Student: The target is a DUF971 domain-containing protein from Myxococcia, possibly just one domain of it: MRKDEGQLPSKIEQRDARTLSIIWADGIESLIDVRALRLACGCANCVDEWSGDALLAPHSVPSDIAPVGIQSVGRYAIQIDWSDGHSTGIYPFERLRKLADDGLLEAQATKTDGLTNGAS

The starting binder is a nanobody: QVKLEESGGGLVQAGGSLRLSCAASERLFDDYAMAWFRQAPGAEREFVAVIRGRFNIIYYADSVKGRFTISRDNAKVTVYLQMNNLKREDTAVYFCAVTESNIRTPSPENFDYWGQGTQVTVSS

Co-folded model of the target and the binder:
């Protein structure tokens, strides 16, 4: 398998209300929490293009946020329409794979109950 | 001119399964969206499932999530709908539809080509 082919999705599917599944061409599956994904939006409305600071306040994103539309952008990304009306987020596949591999797209309750080895 | 031919409909008891197929007359798989819609008597056509583009982006109506699975076979130019745990409310004519458009919502007006439909009847 070519390196760039392993970073392309073979399937993108909403598994349940909170989970987006991406199966990559290299056979890896990423299970992505949709709220974490919404919070990871890199568009100019969510990230200050000058400082890189987050403009999106986490508590402003509903706990039941959901994708209402997912479209491909060229051959390199998806664009997601969100239930909060936000639709400017474009997610390059390379970025999605990196965020998922780094554990940054998991549900915080699932991740954080073991993150500090005892939880605060 | 894309022709779509559905098959696999029929009568099934509640809790049963059916697999619908839709064969396209020409290759569609790069940027096409292929979808299933259904229409019960006296109702408007409603979305069931869609598979889109080269990355197989899949979306389901809430009423069928977890019970229905859309898939496709590139070699046969065919999309499938595996329907499990069927309920009486799934009774409808099921239509296959295709568009080359980059759709944001899976509404009937966004699809260019339609099959003639296959009847699914779920009895108790």
């Amino acid at each position: 398998m070519r390196k760039d082919e392993g970073q392309l999705p073979s399937k993108i599917e909403q598994r349940d209300a909170r989970t987006l599944s991406i199966i990559w061409a290299d056979g890896i599956e990423s299970l992505i929490d949709v709220r974490a994904l919404r919070l990871a939006c890199g568009c100019a409305n969510c990230v200050d293009e000058w400082s890189g600071d987050a403009l999106l306040a986490p508590h402003s994103v509903p706990s039941d946020i959901a994708p209402v539309g997912i479209q491909s952008v060229g051959r390199y990304a998806i664009q997601i329409d969100w239930s909060d009306g936000h639709s400017t987020g474009i997610y390059p596949f390379e970025r999605l794979r990196k965020l998922a591999d780094d554990g940054l797209l998991e549900a915080q309750a699932t991740k954080t109950d073991g993150l500090t080895n005892g939880a605060s | 001119q894309v022709k779509l031919e559905e098959s696999g409909g029929g009568l099934v008891q509640a809790g049963g399964s059916l697999r619908l197929s839709c064969a396209a007359s020409e290759r569609l798989f790069d940027d096409y969206a292929m979808a299933w819609f259904r229409q019960a008597p006296g109702a408007e056509r409603e979305f069931v499932a869609v598979i889109r583009g080269r990355f197989n982006i899949i979306y389901y109506a809430d009423s069928v999530k977890g019970r229905f699975t859309i898939s496709r076979d590139n070699a046969k130019v065919t999309v499938y709908l595996q329907m499990n745990n069927l309920k009486r409310e799934d009774t409808a004519v099921y239509f296959c539809a295709v568009t080359e458009s980059n759709i944001r919502t899976p509404s009937p007006e966004n699809f260019d080509y339609w099959g003639q439909g296959t009847q699914v009847t779920v009895s108790s």

How does it sit?

Tutor: Numbering each chain sequentially, the binder's CDR2 pairs backbones with the target strand at Ile12, while CDR3 reaches target Gln71 and Asp81. All structures and binding outcomes here are computed, not measured. We compare each mutant with the reference, the best design so far.

Student: Binder Phe55 rests against target Leu8, Pro9, Arg75 and Phe93. Is it correct that Phe55Pro outperforms the reference?

Tutor: Incorrect; it is predicted to underperform, with no reliable pose. Proline probably cannot cover that largely hydrophobic patch, and it constrains the backbone.

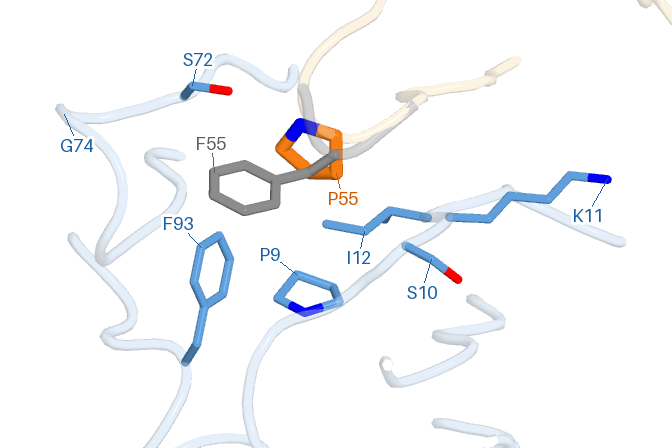
Phe55Pro near target Pro9, Ile12 and Phe93, with the old side chain gray, the new orange and target residues blue. The close-ups each come from a single predicted structure, whose polar contacts are dashed; only those that persist from model to model count as bonds in the text.

Student: Binder Ile58 lies against target Lys11 and Glu13 and bonds to Ile12's backbone. Binder Arg104 contacts target Gln71 and salt-bridges Asp81. Which direction does binding move with Ile58Phe+Arg104Gln?

Tutor: Sharply downward in the prediction, and placement becomes uncertain. Glutamine forfeits the charge pairing and phenylalanine may crowd the strand; either could be responsible.

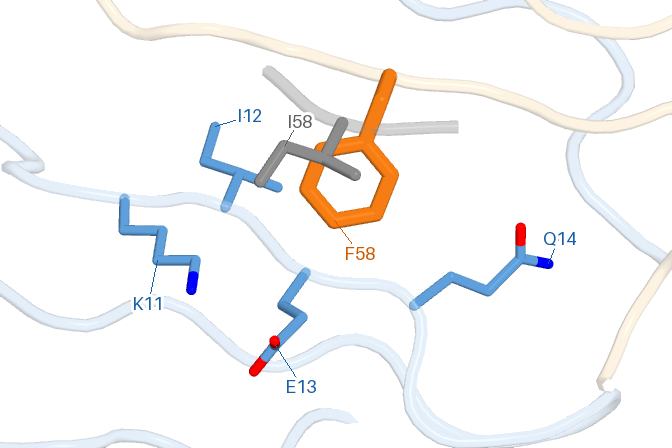
Ile58Phe beside target Lys11, Ile12 and Glu13.

Student: Binder Ile57 nestles against target Ile12 and Ile70. Say we introduce Ile57Leu. Gain, loss or no real change?

Tutor: A large predicted loss, without a dependable pose. Leucine is equally large, so shape probably matters: isoleucine branches nearer the backbone, which suits strands.

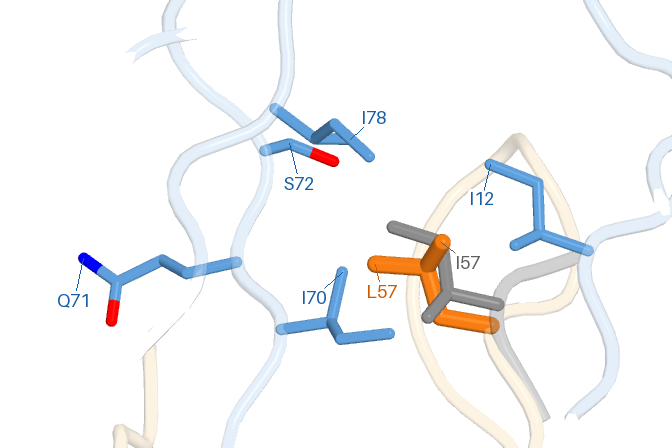
Ile57Leu near target Ile12, Ile70 and Ile78.

Student: Does Phe55Gly+Ile103Ala beat the reference? Binder Phe55 covers the hydrophobic patch, while Ile103 grazes target Gln71.

Tutor: No; it is predicted to fall far short, and no clear pose emerges. Losing the ring is the likelier cause, though both positions shrink together.

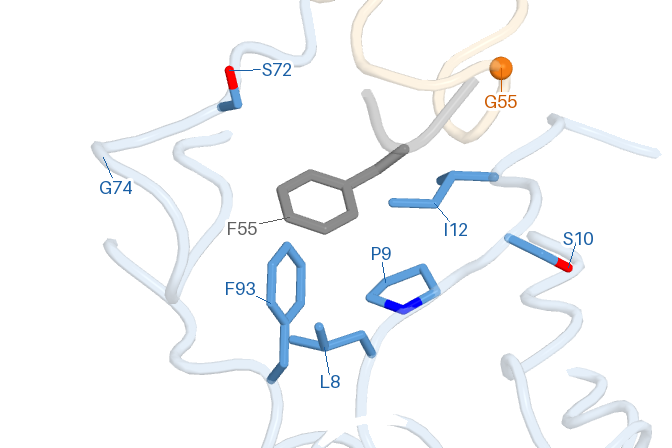
Phe55Gly overlaid on the earlier pose, near target Leu8, Pro9 and Phe93.

Student: Binder Asn56 hydrogen-bonds to the backbone of target Ser10 and Ile12, and Ile57 meets the two target isoleucines. Which way with Asn56Leu+Ile57Asp?

Tutor: Steeply downward, by computation, with no trustworthy placement. Leucine has no side-chain hydrogen bond to offer, and aspartate would put charge against hydrocarbon. Both may hurt.

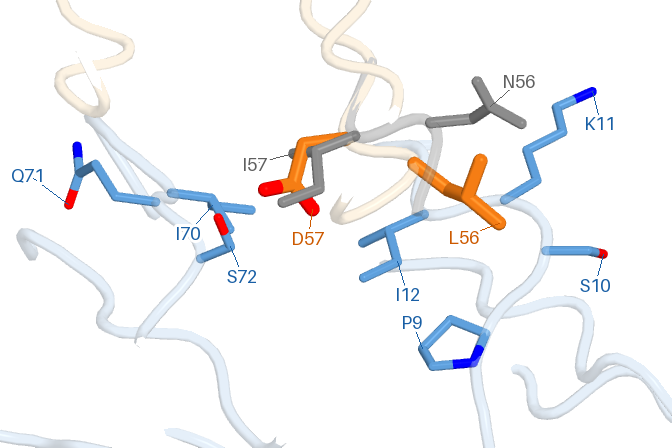
Asn56Leu+Ile57Asp overlaid on the earlier pose, near target Ser10, Ile12 and Ile70.

Student: Binder Arg54 leans on target Arg75 despite their like charges. Gain or loss with Arg54Ile?

Tutor: No real change is predicted. Isoleucine still leans on Arg75, so any repulsion removed seems minor or offset. Arg54 stays.

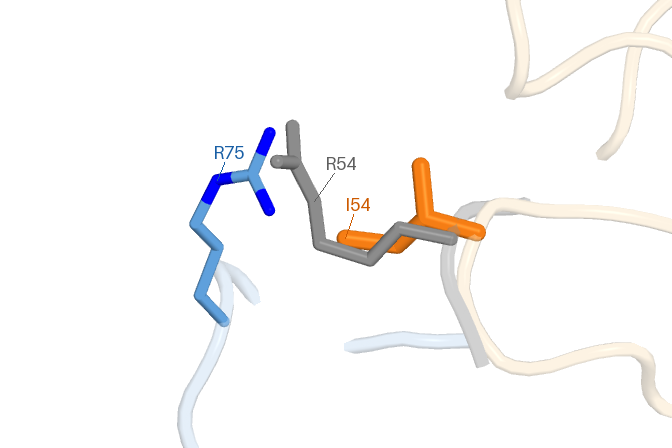
Arg54Ile beside target Arg75.

Student: Binder Arg52 hydrogen-bonds to target Ile70's backbone, and Ser107 has no stable contact. Is Arg52Leu+Ser107Pro an improvement?

Tutor: Yes, a large predicted one, and it becomes the reference. Leu52 only brushes Ile70 and Pro107 makes no lasting contact, but binder Thr105 now bonds to Ile70's backbone through both its backbone and its hydroxyl. Perhaps leucine makes room while proline stiffens CDR3; this pair cannot separate those effects.

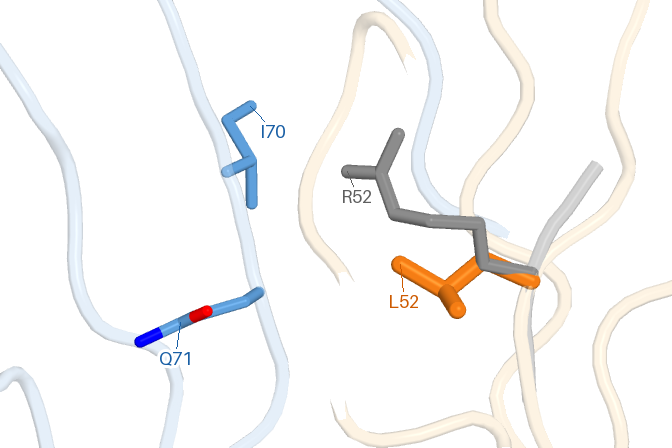
Arg52Leu near target Ile70 and Gln71.

Student: Where does Asn56Gln+Thr105Val take binding? Binder Asn56 holds the backbone of target Ser10 and Ile12, and Thr105 that of Ile70.

Tutor: Downward, in the model. Gln56 keeps both bonds and adds contact with target Lys11, while binder Tyr59 meets target Gln14. Val105 trades the Ile70 bonds for one to target Gln71, which may explain the decline.

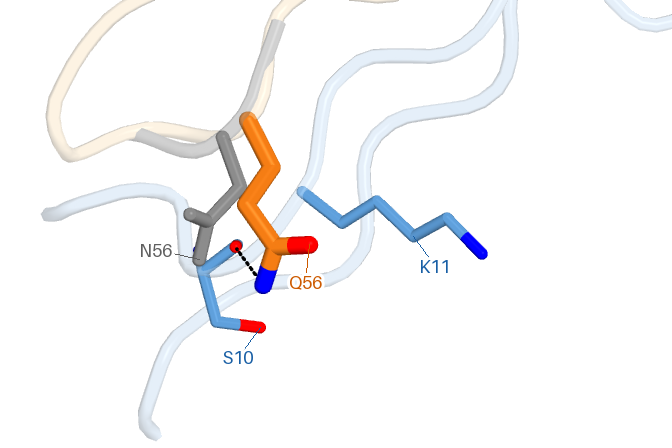
Asn56Gln beside target Ser10 and Lys11.

Student: Say we make Arg104Ile+Thr105Val, replacing the binder's contacts with target Gln71 and Asp81 and its bonds to Ile70. Gain or loss?

Tutor: A large computed loss. Ile104 lies along target Pro67 to Ile70, Val105 skims Val68, and binder Arg54 no longer rests on target Arg75. The new hydrophobic contact apparently cannot replace the salt bridge and hydrogen bonds.

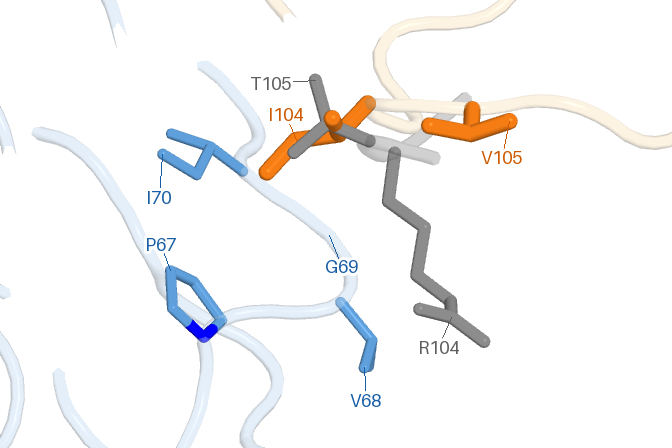
Arg104Ile+Thr105Val near target Pro67 to Ile70, with the old binder overlaid on the new pose.

Student: Binder Asn56 bonds to target Ser10 and Ile12; Ser101 has no steady partner. Does Asn56Gln+Ser101Arg outperform the reference?

Tutor: It does in the prediction, and both mutations carry forward. Gln56 keeps only the Ile12 bond and Arg101 finds no partner, but binder Asn102 gains a hydrogen bond to target Ser72's backbone. CDR3 may settle better, though neither mutation can take sole credit.

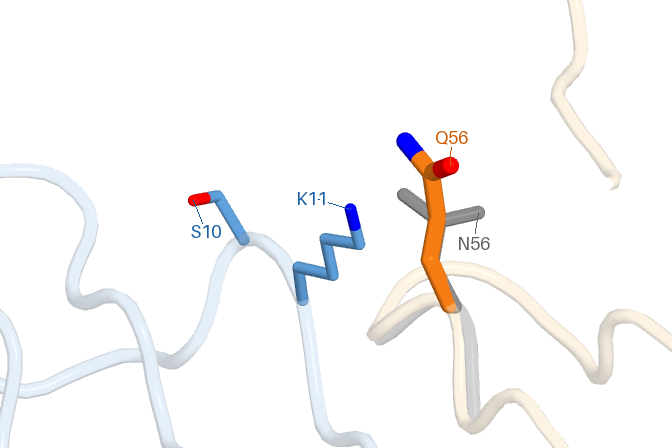
Asn56Gln near target Ser10 and Lys11.

Student: Which direction with Arg54Leu+Thr105Val, changing the binder residues against target Arg75 and Ile70?

Tutor: Far downward, as modelled. Leu54 hardly reaches Arg75. Val105 touches Ile70 and keeps the backbone pairing, but lacks the hydroxyl bond. Both losses could contribute.

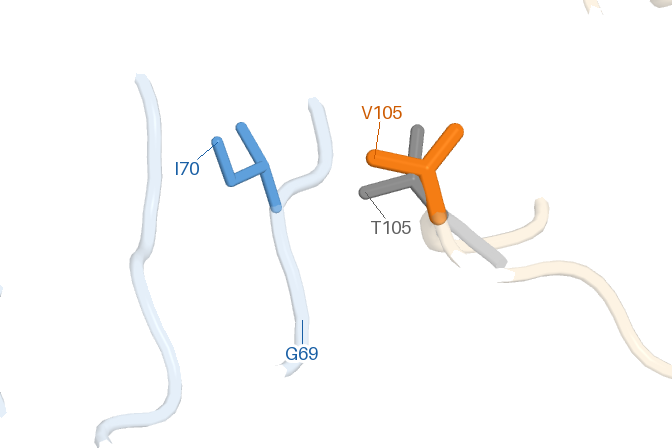
Thr105Val beside target Gly69 and Ile70.

Student: Binder Leu52 brushes target Ile70, and Ile57 now contacts target Ile12, Ile70 and Gln71. Gain or loss with Leu52Gly+Ile57Leu?

Tutor: A heavy predicted loss, with the pose unresolved. Ile57Leu alone is costly in the starting design, so it may suffice here; glycine's share is unknown.

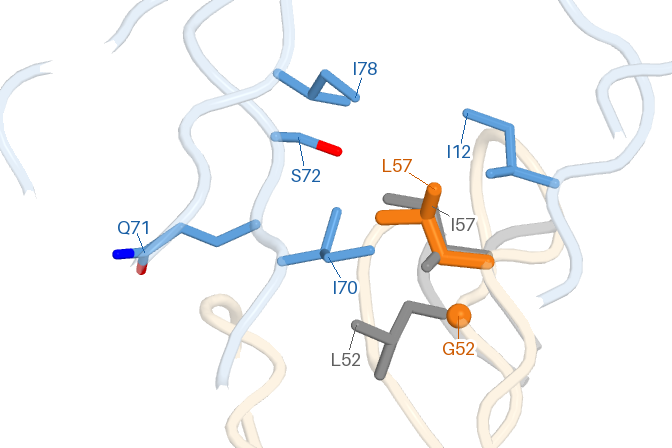
Leu52Gly+Ile57Leu near target Ile12, Ile70 and Gln71.

Student: In the reference, binder Asp31 salt-bridges target Arg75, and Asn102 bonds to target Ser72. Does Asp31Gly+Asn102Tyr do better?

Tutor: No; it is expected to do far worse, and has no convincing pose. Glycine removes the countercharge, and tyrosine may be too bulky for asparagine's place.

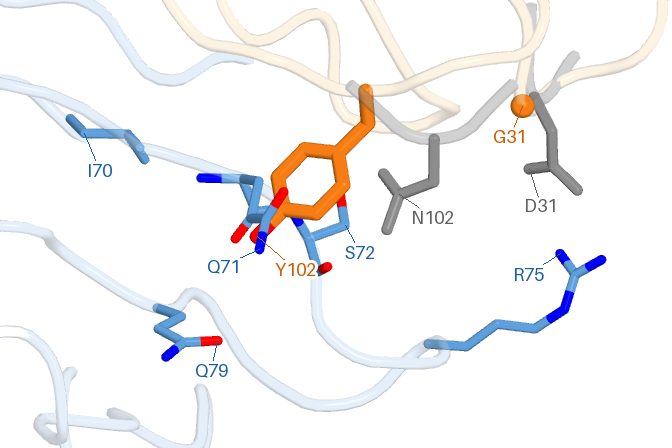
Asp31Gly+Asn102Tyr overlaid on the earlier pose, near target Ser72 and Arg75.

Student: Which way does binding move with Thr105Val alone, at the binder's two bonds to target Ile70?

Tutor: Strongly downward in the prediction. Val105 merely grazes target Asp81, and binder Arg104 loses a bond to target Val68's backbone, although binder Ile58 gains one to target Gln14. Valine resembles threonine in shape, so the hydroxyl probably helps seat this loop.

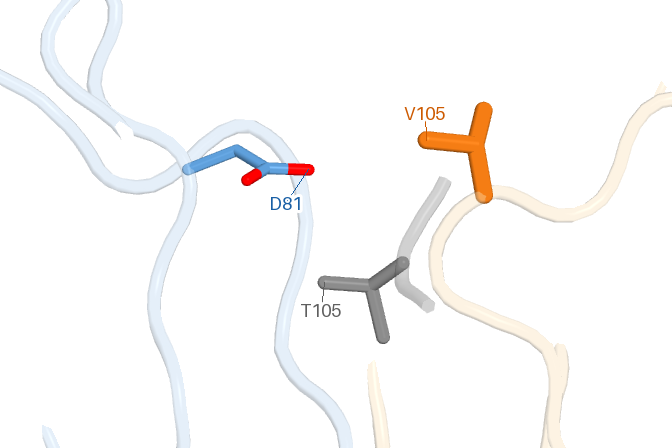
Thr105Val near target Asp81, with the old binder overlaid on the new pose.

Student: Binder Pro107 has no lasting target contact. Say we restore serine with Pro107Ser. Gain, loss or no real change?

Tutor: A large modelled loss. Serine makes no steady contact either, yet binder Asn102, Arg104 and Thr105 lose bonds to target Ser72, Val68 and Ile70. New contacts from binder Tyr59 and Tyr60 apparently don't compensate. Proline likely holds CDR3 in shape.

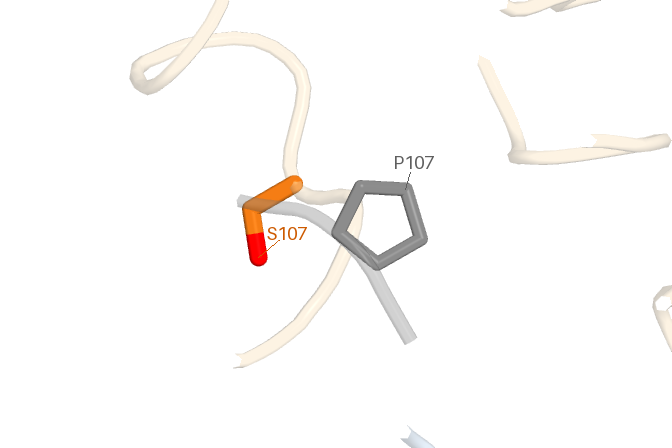
Pro107Ser, with the old binder overlaid on the new pose and no target residue close enough to draw.

Student: Binder Leu52 and Pro106 lightly touch target Ile70 and Val68, respectively. Does Leu52Phe+Pro106Val outperform the reference?

Tutor: No; it is predicted to trail badly. Phe52 still only brushes Ile70, and Val106 loses contact. Binder Phe55 and Gln56 gain contacts, but those same three CDR3 bonds disappear. Added bulk or the missing proline may distort the loop.

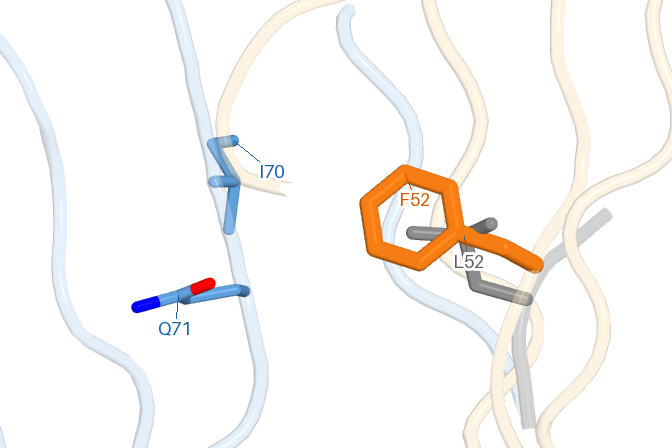
Leu52Phe near target Ile70 and Gln71.

Student: Binder Gln56 pairs backbones with target Ile12. Which direction with Gln56Leu?

Tutor: Sharply downward, by prediction. Leucine keeps that pairing and rests on target Lys11, while binder Arg104 loses its bond to target Val68. A polar side chain seems preferable, though the contacts hardly explain so large a drop.

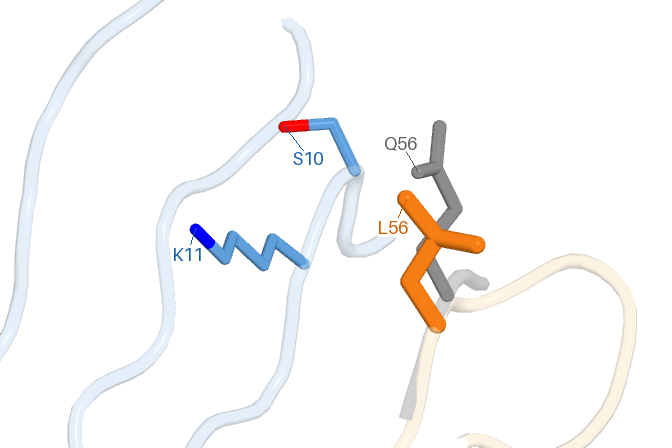
Gln56Leu beside target Ser10 and Lys11.

Student: Binder Phe29, in CDR1, has no stable target contact. Gain or loss with Phe29Ser?

Tutor: A predicted gain, making this the reference. Serine has no stable contact either, so the interface offers no explanation.

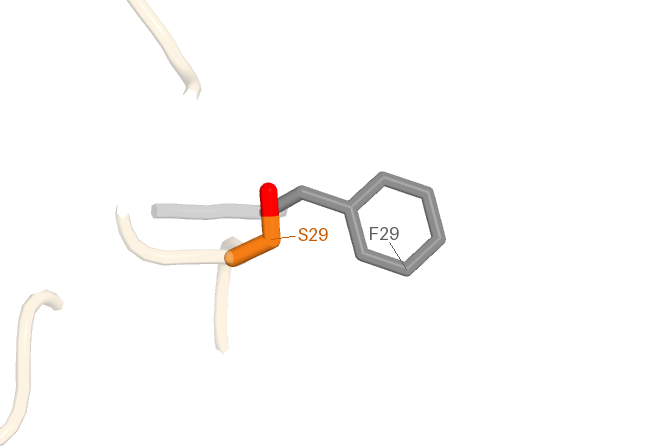
Phe29Ser, with no target residue close enough to draw.

Student: Which design is best overall?

Tutor: The one carrying Phe29Ser+Arg52Leu+Asn56Gln+Ser101Arg+Ser107Pro. It has a confidently modelled interface and is predicted to bind far better than the start: QVKLEESGGGLVQAGGSLRLSCAASERLSDDYAMAWFRQAPGAEREFVAVILGRFQIIYYADSVKGRFTISRDNAKVTVYLQMNNLKREDTAVYFCAVTERNIRTPPPENFDYWGQGTQVTVSS

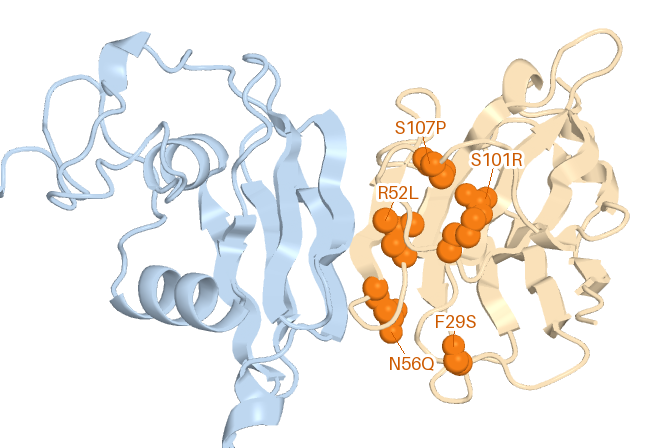
The final complex, target pale blue and binder pale orange, with side chains that differ from the start as orange spheres.

Student: What does this target want from a binder?

Tutor: The predictions favor backbone bonding at two target strands, around Ile12 and Ile70. In CDR2, they favor aromatic Phe55 over the target's hydrophobic patch, a polar amide at 56 and isoleucine at 57. In CDR3, they favor Thr105's hydroxyl against target Ile70, with Pro107 apparently shaping the loop.

Binder Ile58 along the strand, Asn102 at target Ser72, and the salt bridges from binder Asp31 and Arg104 to target Arg75 and Asp81 also look worth keeping, though each changes only in paired mutations. Position 54 tolerates isoleucine in the starting design.

The predictions argue against proline at 55, leucine at 56 or 57, valine at 105 and serine at 107. Even a similarly sized replacement can lose the fit or hydrogen bond this surface seems to need.